# Side-chain preferences of a nanobody against the toxin RelE

The site examined on the bacterial addiction module toxin RelE posed a mixed chemical problem. Aromatic and aliphatic side chains lay among arginines, a lysine and glutamates, so a binder had to cover nonpolar surface while accommodating charged groups that are costly to remove from water.

Target sequence: MPVMLPVVFSPAARTEFFEAADWYEARGPGLGARFSSDADALVSRIAERPHQFPRIRQEIRRAVLQKFPYALYFRITPQAVHVIACFHASRNPRRWHERA

Starting nanobody (VHH) sequence: QVQLQESGGGLVQPGGSLRLSCAASGFIDLIDLMYWVRQAPEKGLEWVSTIFLYFGDTYYKDSVKGRFTVSRDNAKNTLYLQMNSLKPEDAAQYYCAAGSGRNRDPSDYRGQGTQVTVSS

In silico complex, binder last:
């Protein structure tokens, strides 16, 4: 079995993650759980192949959730993958305005 | 800013149907989801349905599943709520709402509402 680094959220990233989940849950029972599930799946992908996610600045990499417009920002150390932020992915286009 | 204007409310008999509309204007490109909430007299706001604009997924309160359908006309920037098999407990002021993600500065917008009355 390949050795995978643990994925650790900073306190700030944990707060941002829970605030996002709560925001969605308030706008539909169960949406927070779906947000969390999407993020968990992304964390698993990061743990498996962290270097396949693009750098956005210096050593920080960005991974976008599949069904929610959020991204995890992380860096890799020899001991762990450190998720340092969970932010709204403002660069993703919205379906409301279909491309002409 | 985002502006929302609801229409289509009215009086119907139990078992009847109505289609609510919500016209959206302004800086709507940044909205993540739109949703319907309702408020009956002397009650708080109750979530009814959400459409997630990013992927088009829809979500419903259990008591309206199968009776209500939320949809969107992208060309008109209009959200719809098709309400079938209406019951007396569905009578309420219905509000269209829209939200942008939450990173310490969340944005939520809500229209003035449209009244749905269900009478036997």
């Amino acid at each position: 079995m390949p050795v995978m680094l643990p994925v650790v959220f900073s306190p700030a990233a944990r707060t941002e993650f829970f605030e996002a989940a709560d925001w969605y849950e308030a706008r539909g029972p169960g949406l927070g759980a779906r947000f969390s599930s999407d993020a968990d799946a992304l964390v698993s992908r990061i743990a498996e192949r962290p270097h396949q996610f693009p750098r956005i600045r210096q050593e920080i990499r960005r991974a976008v959730l599949q069904k929610f417009p959020y991204a995890l920002y992380f860096r890799i150390t020899p001991q762990a993958v450190h998720v340092i932020a969970c932010f709204h992915a403002s660069r993703n286009p919205r379906r409301w305005h279909e491309r002409a | 800013q985002v502006q929302l204007q609801e229409s289509g409310g009215g009086l119907v008999q139990p078992g009847g149907s109505l289609r609510l509309s919500c016209a959206a204007s302004g800086f709507i490109d940044l909205i993540d989801l739109m949703y319907w909430v309702r408020q009956a007299p002397e009650k708080g706001l109750e979530w009814v349905s959400t459409i997630f604009l990013y992927f088009g997924d829809t979500y419903y309160k259990d008591s309206v599943k199968g009776r209500f359908t939320v949809s969107r006309d992208n060309a008109k920037n209009t959200l719809y709520l098709q309400m079938n098999s209406l019951k007396p407990e569905d009578a309420a002021q219905y509000y269209c709402a829209a939200g942008s993600g939450r990173n310490r500065d969340p944005s939520d917008y809500r229209g003035q509402g449209t009244q749905v009355t269900v009478s036997s």

All structures and changes in binding described here were computed, and none was measured. Residues are numbered sequentially along each chain, without an antibody numbering scheme. Every mutation was in the nanobody, and each variant was compared with the parent sequence, meaning the best design up to that point.

## Asp32 to Leu

Asp32 in CDR1, which lay against target Pro69 and His88 and hydrogen-bonded to the histidine, was replaced by leucine. Predicted affinity fell sharply, and the variant could not be placed reliably on the target. Leucine is similar in size but has no side-chain hydrogen-bond acceptor, so the loss of a polar partner for His88 was a plausible cause.

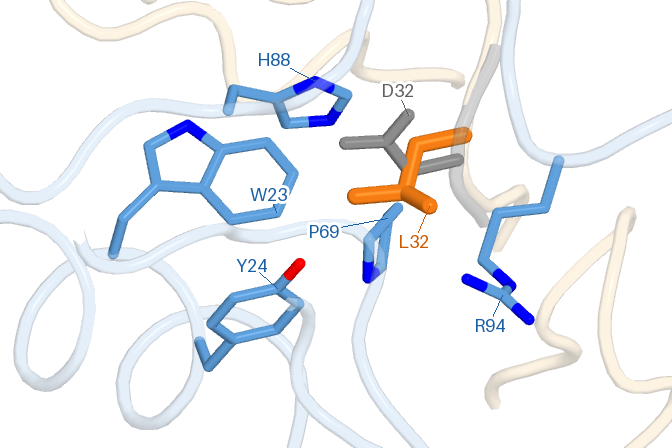
Asp32 to Leu, with the old side chain in gray, the new one in orange, and target Trp23, Tyr24, Pro69, His88 and Arg94 in blue. Here and below, any dashes link polar atoms that lie close in one sampled model; only those that persist from model to model count as bonds in the text.

## Leu33 to Trp

Tryptophan replaced Leu33, a CDR1 residue resting against Trp23, Tyr24 and Arg27 of a target helix. The modelled interaction became much weaker, with no dependable binding geometry. The indole was probably too bulky for the space among these three large side chains.

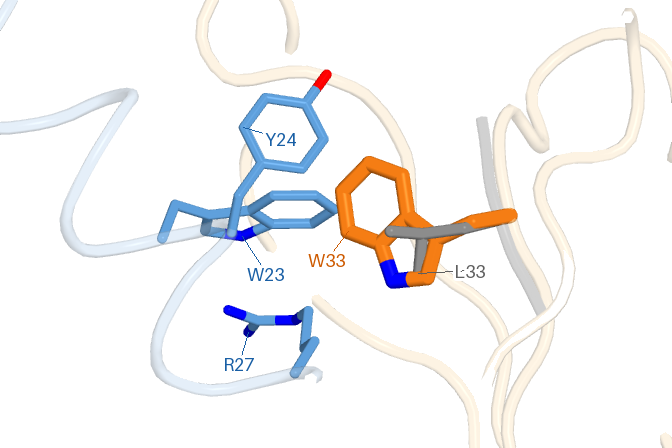
Leu33 to Trp, laid onto the parent's pose beside target Trp23, Tyr24 and Arg27.

## Tyr35 to Thr

Tyr35 in CDR1, which leaned on target Arg27, was shortened to threonine. Predicted affinity was essentially unchanged, and the mutation was not kept. Thr35 only grazed Arg27. Elsewhere, binder Thr50 reached target Leu31 and binder Asp57 formed a salt bridge with target Lys67, while binder Phe55 lost contact with target Gln66 and binder Tyr59 lost its hydrogen bond to target Arg34. These gains and losses may have cancelled.

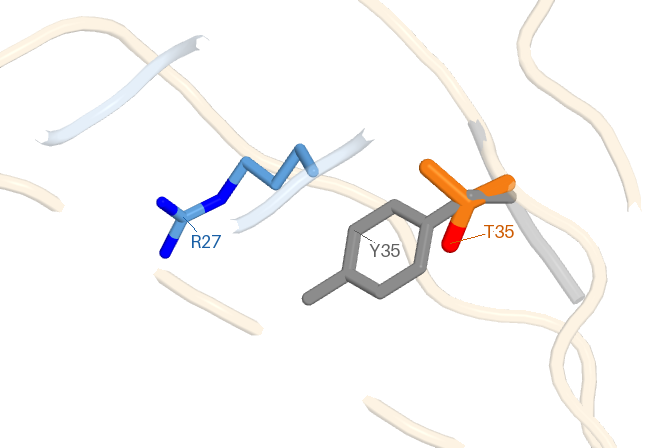
Tyr35 to Thr, shown with target Arg27.

## Tyr35 to Glu

The same tyrosine beside target Arg27 was next changed to glutamate. This variant underperformed badly in silico and yielded no trustworthy model of the complex. Although an acid might be expected to pair with arginine, a partly buried carboxylate needs good geometry to repay its loss of water. That penalty, much smaller for neutral threonine, could explain the difference.

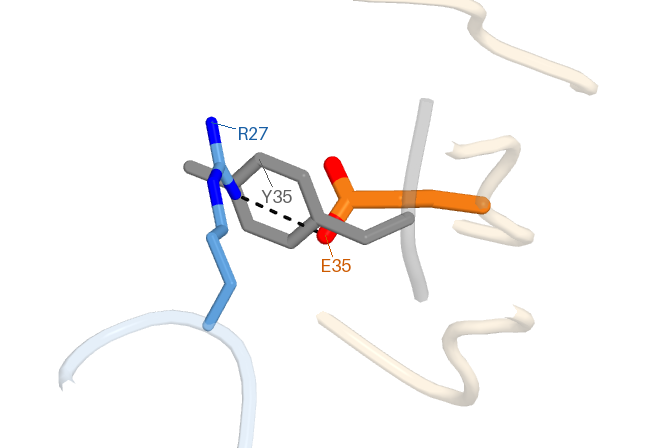
Tyr35 to Glu, shown with target Arg27.

## Gly99 to Asp and Asp108 to Glu

In CDR3, Gly99, which brushed target Trp23, became aspartate, and Asp108, which formed a salt bridge with target Arg27, became glutamate. The pair was predicted to destabilize the complex severely, leaving its arrangement uncertain. A side chain at position 99 may have crowded the loop, or the longer acid may have misaligned the salt bridge, but the effects could not be separated.

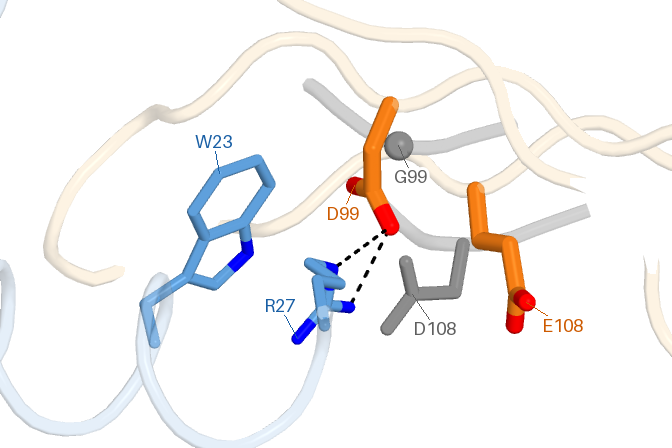
Gly99 to Asp and Asp108 to Glu, with target Trp23 and Arg27.

## Tyr59 to Asp

Tyr59 in CDR2 covered target Leu31 and Arg34 and hydrogen-bonded to the arginine. Changing it to aspartate was expected to hurt greatly, and no reliable pose emerged. Despite its complementary charge, aspartate probably lacked both the reach and the nonpolar surface of the ring.

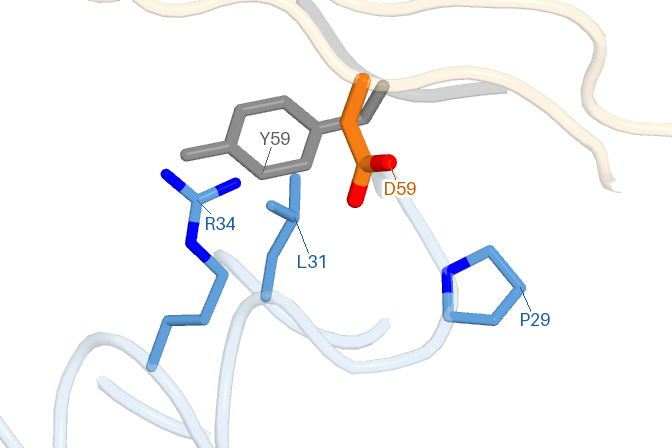
Tyr59 to Asp, with target Pro29, Leu31 and Arg34.

## Ser107 to Thr

Ser107 in CDR3, in marginal contact with target Trp23, was changed to threonine. The variant performed about as well as the parent sequence in silico and was not adopted. Thr107 made no persistent target contact, suggesting that the added methyl group lay outside the interface.

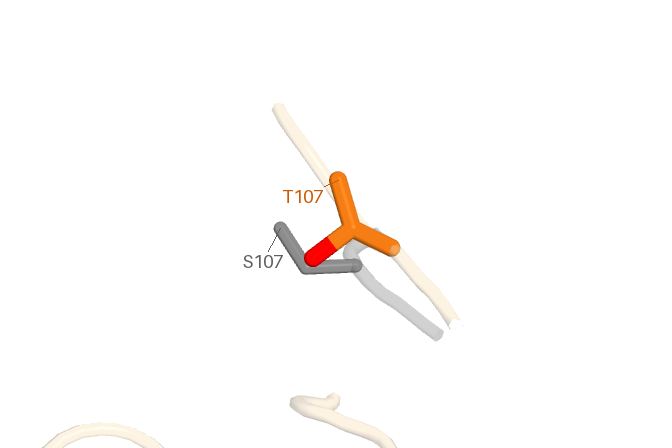
Ser107 to Thr, with no target residue near enough to be drawn.

## Phe55 to Ser

Serine replaced Phe55, a CDR2 residue lying against Gln66 and Lys67 in a target loop. Predicted affinity rose, and this variant became the parent sequence. Ser55 had no lasting contact with the target in this model, but binder Thr50 gained one with target Leu31. The phenyl ring may have contributed little beside two polar side chains, and its removal may have let CDR2 settle more favorably.

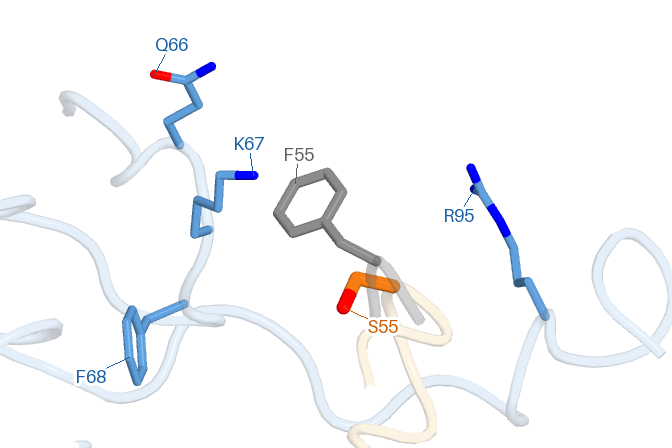
Phe55 to Ser, with target Gln66, Lys67, Phe68 and Arg95.

## Tyr35 to Ala and Phe52 to Tyr

Tyr35, against target Arg27, became alanine, while Phe52 in CDR2, against target Tyr24, Leu31 and Phe68, became tyrosine. The modelled interaction got weaker. Ala35 no longer reached the target, and Tyr52 kept Leu31 and Phe68, lost Tyr24 and hydrogen-bonded to the target Lys67 backbone.

The nanobody also shifted, so that its Asp29 met target Asn92, its Asp32 hydrogen-bonded to target Tyr24, and its Thr50 lay against target Arg27 instead of Leu31. Lost packing at position 35 or extra bulk at 52 could have outweighed the new contacts, but neither mutation was tested alone.

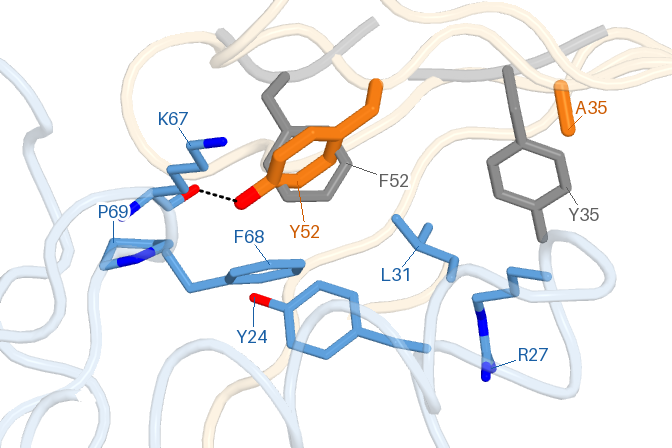
Tyr35 to Ala and Phe52 to Tyr, with target Tyr24, Arg27, Leu31, Lys67, Phe68 and Pro69.

## Phe52 to Asn

Phe52, still against target Tyr24, Leu31 and Phe68, was changed to asparagine. The variant outperformed the parent sequence by a wide margin in silico and was carried forward. Asn52 traded the ring's contacts for a hydrogen bond to the target Lys67 backbone. The pose shifted, bringing binder Leu33 onto target Leu31 and binder Tyr54 onto target Lys67 and Phe68. Since Tyr52 had also bonded to that backbone, the advantage probably lay in doing so with a small side chain that let its neighbors approach.

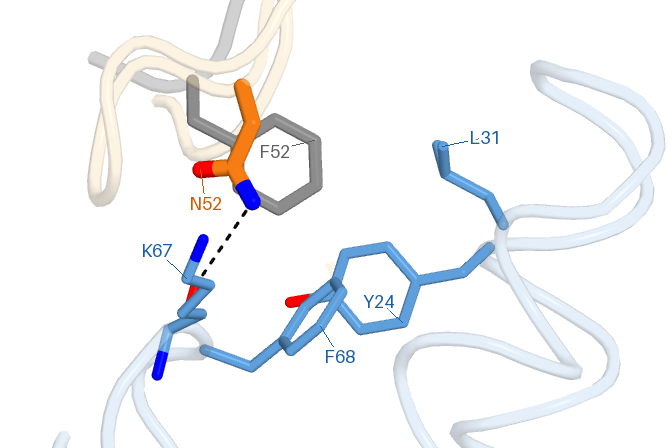
Phe52 to Asn, with target Tyr24, Leu31, Lys67 and Phe68.

## Tyr54 to Phe

Tyr54 in CDR2 now touched target Lys67, Phe68, Pro69 and Asn92. Mutation to phenylalanine left predicted affinity about level, and tyrosine was retained. Phe54 kept all of these partners except Asn92, suggesting that the ring mattered more than its hydroxyl.

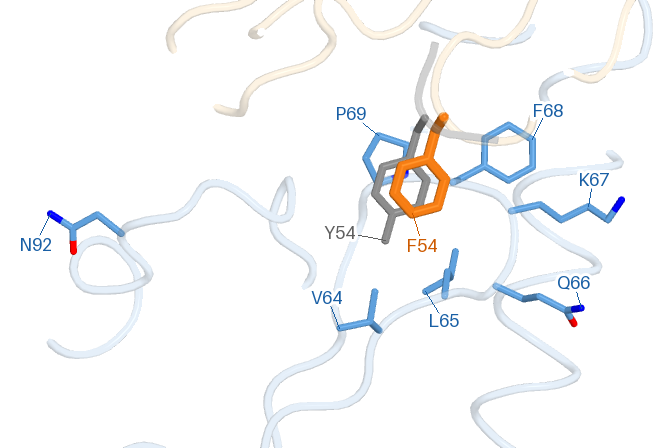
Tyr54 to Phe, with target Val64 through Pro69 and Asn92.

## Asp105 to Arg and Pro106 to Tyr

In CDR3, Asp105, which had no consistent target partner, became arginine, and Pro106, which skimmed target Trp23, became tyrosine. Together they were predicted to stabilize the complex, and both entered the parent sequence.

Neither new side chain engaged the target steadily. Instead the pose moved, and binder Arg104 came to lie against target Glu19 and Trp23, forming a salt bridge with the glutamate. Binder Leu33 left target Leu31, and binder Asn103 lost its contact with target Phe87 and its hydrogen bond to the target Cys86 backbone. The benefit was probably indirect, through a reshaped loop, and could not be assigned to either mutation.

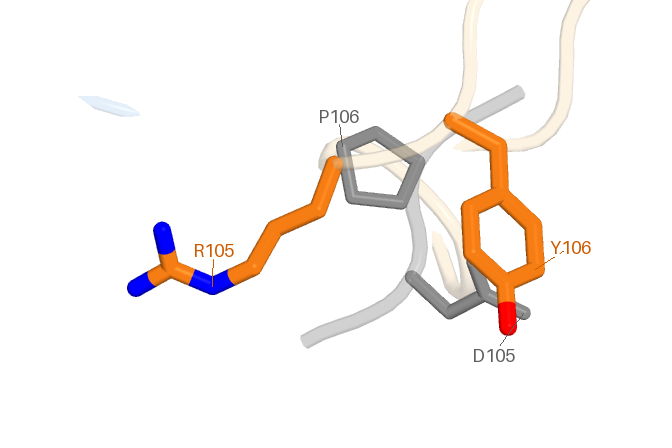
Asp105 to Arg and Pro106 to Tyr, with the earlier binder laid onto the new pose and no target residue close enough to be drawn.

## Asp29 to Trp

Asp29 in CDR1, which made no regular contact with the target, was replaced by tryptophan. Predicted affinity dropped steeply, and the binding mode became uncertain. The contacts did not explain this result, although a large ring could have disturbed the loop.

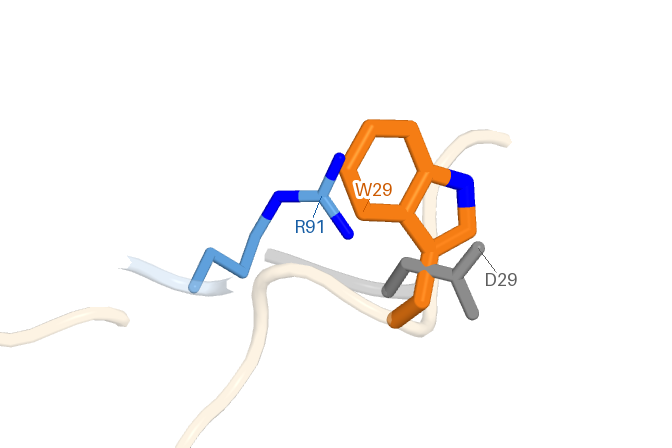
Asp29 to Trp, laid onto the parent's pose with target Arg91.

## Arg102 to Gln

Arg102 in CDR3, which rested on target His88, was changed to glutamine. The modelled interaction was about as strong as before, and the parent sequence stood. Gln102 still met His88, although binder Arg104 lost its packing against target Glu19. A positive charge therefore seemed unnecessary at position 102.

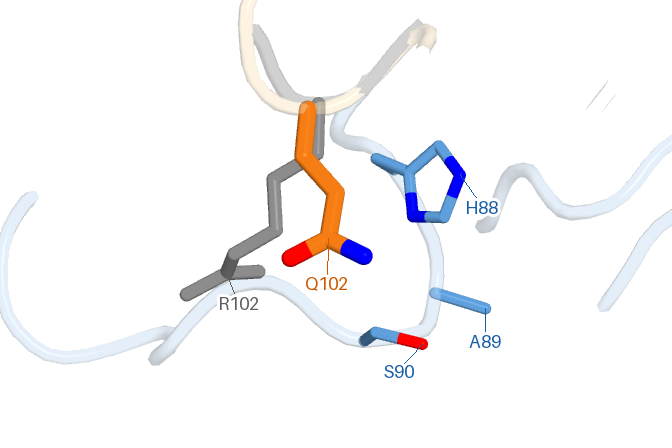
Arg102 to Gln, with target His88, Ala89 and Ser90.

## Tyr54 to Glu and Gly101 to Tyr

Glutamate replaced Tyr54, which by now touched target Lys67, Phe68, Pro69, Trp96 and Arg99. Tyrosine replaced Gly101 in CDR3, whose backbone hydrogen-bonded to target Tyr70. The combination was expected to hurt substantially.

Glu54 kept only Phe68 and Pro69. Tyr101 contacted target Glu19, Ala20, Trp23 and Tyr70 and hydrogen-bonded to the Ala20 backbone, but the nanobody shifted. Its Asp32 and Arg102 lost their packing against target His88, and its Thr50 left target Leu31. Either the missing ring at 54 or displacement by the new ring at 101 could have been responsible.

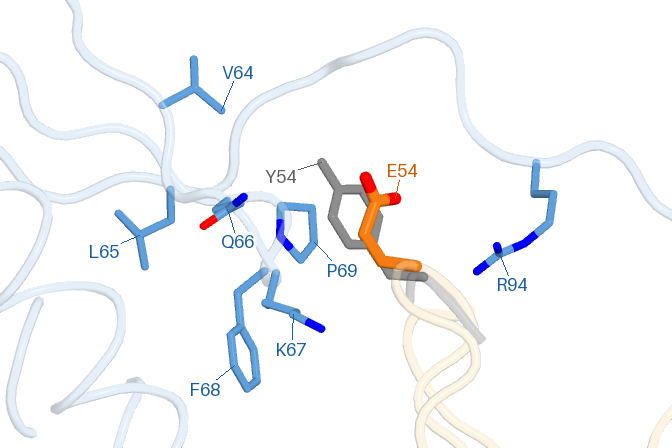
Tyr54 to Glu, with target Val64 through Pro69 and Arg94.

## Tyr54 to Phe in the Arg105 and Tyr106 background

Phenylalanine was tried again in place of Tyr54, which spanned target Lys67, Phe68, Pro69, Trp96 and Arg99. Predicted affinity again hardly moved, and the mutation was not kept. Phe54 retained Lys67, Phe68 and Pro69, implying that the further contacts with Trp96 and Arg99 added little.

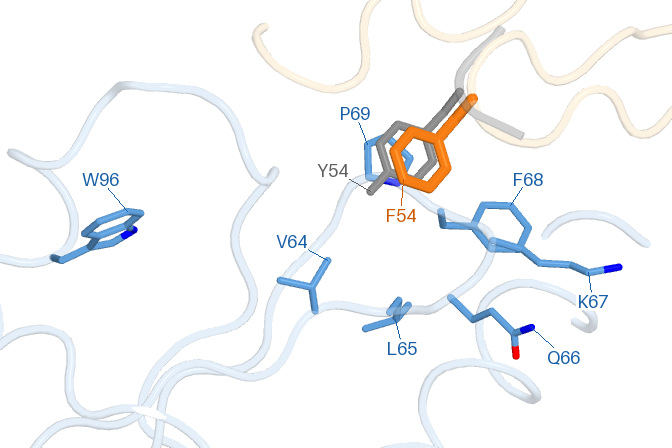
Tyr54 to Phe, with target Val64 through Pro69 and Trp96.

## Asn52 to Trp

Asn52, hydrogen-bonded to the target Lys67 backbone, was changed to tryptophan. The modelled interaction became far weaker, and the nanobody had no well-defined placement. Crowding was the likely cause, consistent with the earlier advantage of asparagine over phenylalanine.

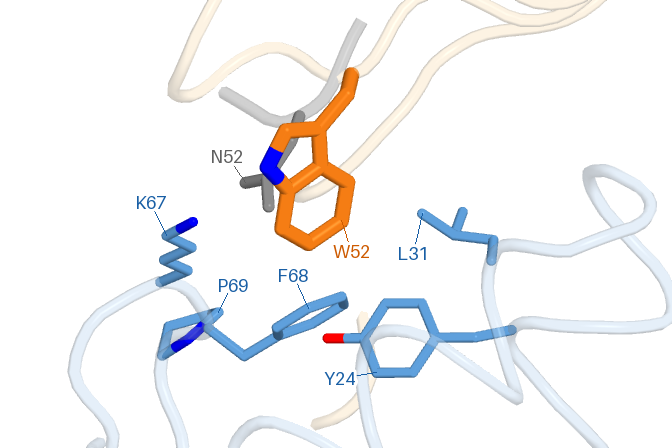
Asn52 to Trp, with target Tyr24, Leu31, Lys67, Phe68 and Pro69.

## Tyr54 to Gln and Arg104 to Lys

Tyr54, against target Lys67 through Pro69, Trp96 and Arg99, became glutamine. Lysine replaced Arg104, which formed a salt bridge with target Glu19, lay on Trp23 and hydrogen-bonded to Tyr70. The variant underperformed markedly in silico. Gln54 held only Phe68 and Pro69, while Lys104 kept Trp23 and Tyr70 but lost Glu19 despite its conserved charge. Loss of the ring, the salt bridge or both probably accounted for the decline.

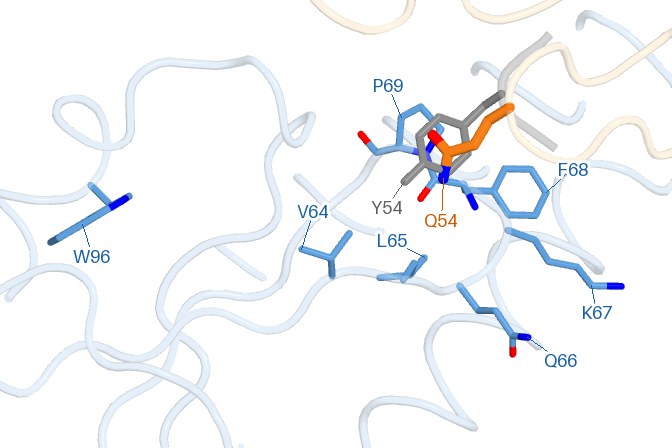
Tyr54 to Gln, with target Val64 through Pro69 and Trp96.

## Tyr54 to Trp and Arg104 to Tyr

Tyr54, with the same target partners, became tryptophan, and Arg104, which linked target Glu19, Trp23 and Tyr70, became tyrosine. These mutations were predicted to destabilize the complex strongly. Trp54 retained Lys67, Phe68 and Pro69, but Tyr104 made only glancing contact with target Glu19, Trp23 and Arg91, and binder Thr50 lost target Leu31. Trp54 had the same partners as the tolerated Phe54, which pointed toward position 104, although a cost from the larger indole could not be excluded.

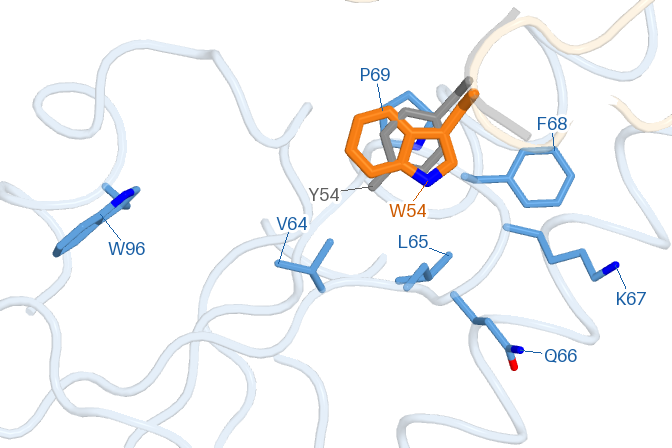
Tyr54 to Trp, with target Val64 through Pro69 and Trp96.

## The final design and the preferences of the site

The best design combined Phe52 to Asn, Phe55 to Ser, Asp105 to Arg and Pro106 to Tyr. It far outperformed the starting nanobody in silico, and its interface was predicted with confidence.

Final sequence: QVQLQESGGGLVQPGGSLRLSCAASGFIDLIDLMYWVRQAPEKGLEWVSTINLYSGDTYYKDSVKGRFTVSRDNAKNTLYLQMNSLKPEDAAQYYCAAGSGRNRRYSDYRGQGTQVTVSS

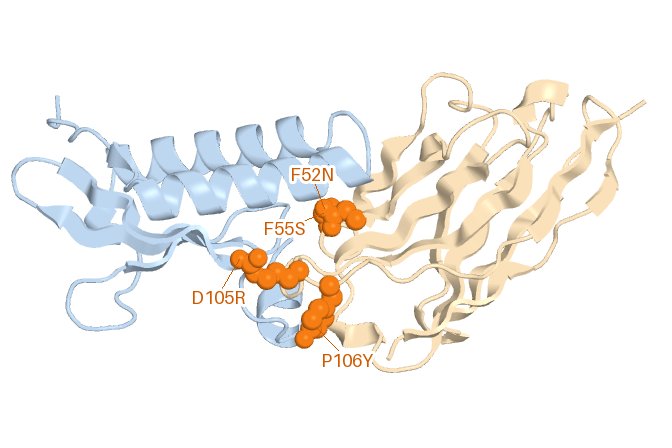
The final complex, with the target in pale blue, the nanobody in pale orange and the side chains that differ from the start as orange spheres.

Along the target stretch from Trp23 to Arg34, the predictions favored a binder with a medium-sized aliphatic residue at position 33 and an aromatic ring at 59. Target Arg27 was a focal point, touched by binder Leu33 and Tyr35, paired with Asp108, and hydrogen-bonded through its backbone to Trp47 and Thr50. Binder position 35 accepted either tyrosine or threonine.

At the target loop from Lys67 to Pro69, the predictions favored a small hydrogen-bonding residue at binder position 52, tyrosine or phenylalanine at 54, and serine over phenylalanine at 55. In the final model, binder Ser55 touched Lys67 and binder Asp57 formed a salt bridge with it. The favored designs also kept Asp32 as a polar partner for target His88, and the best presented Arg104 to target Glu19, Trp23 and Tyr70, although that arginine was never mutated alone.

The predictions argued against tryptophan at binder positions 29, 33 and 52, leucine at 32, and acids at 35 and 59, even beside target arginines. Evidence against replacing the CDR3 glycines, lengthening Asp108 or removing the ring at 54 came only from paired mutations and was less certain. Overall, they favored side chains sized to let neighboring residues reach the target over added bulk or charge complementarity alone.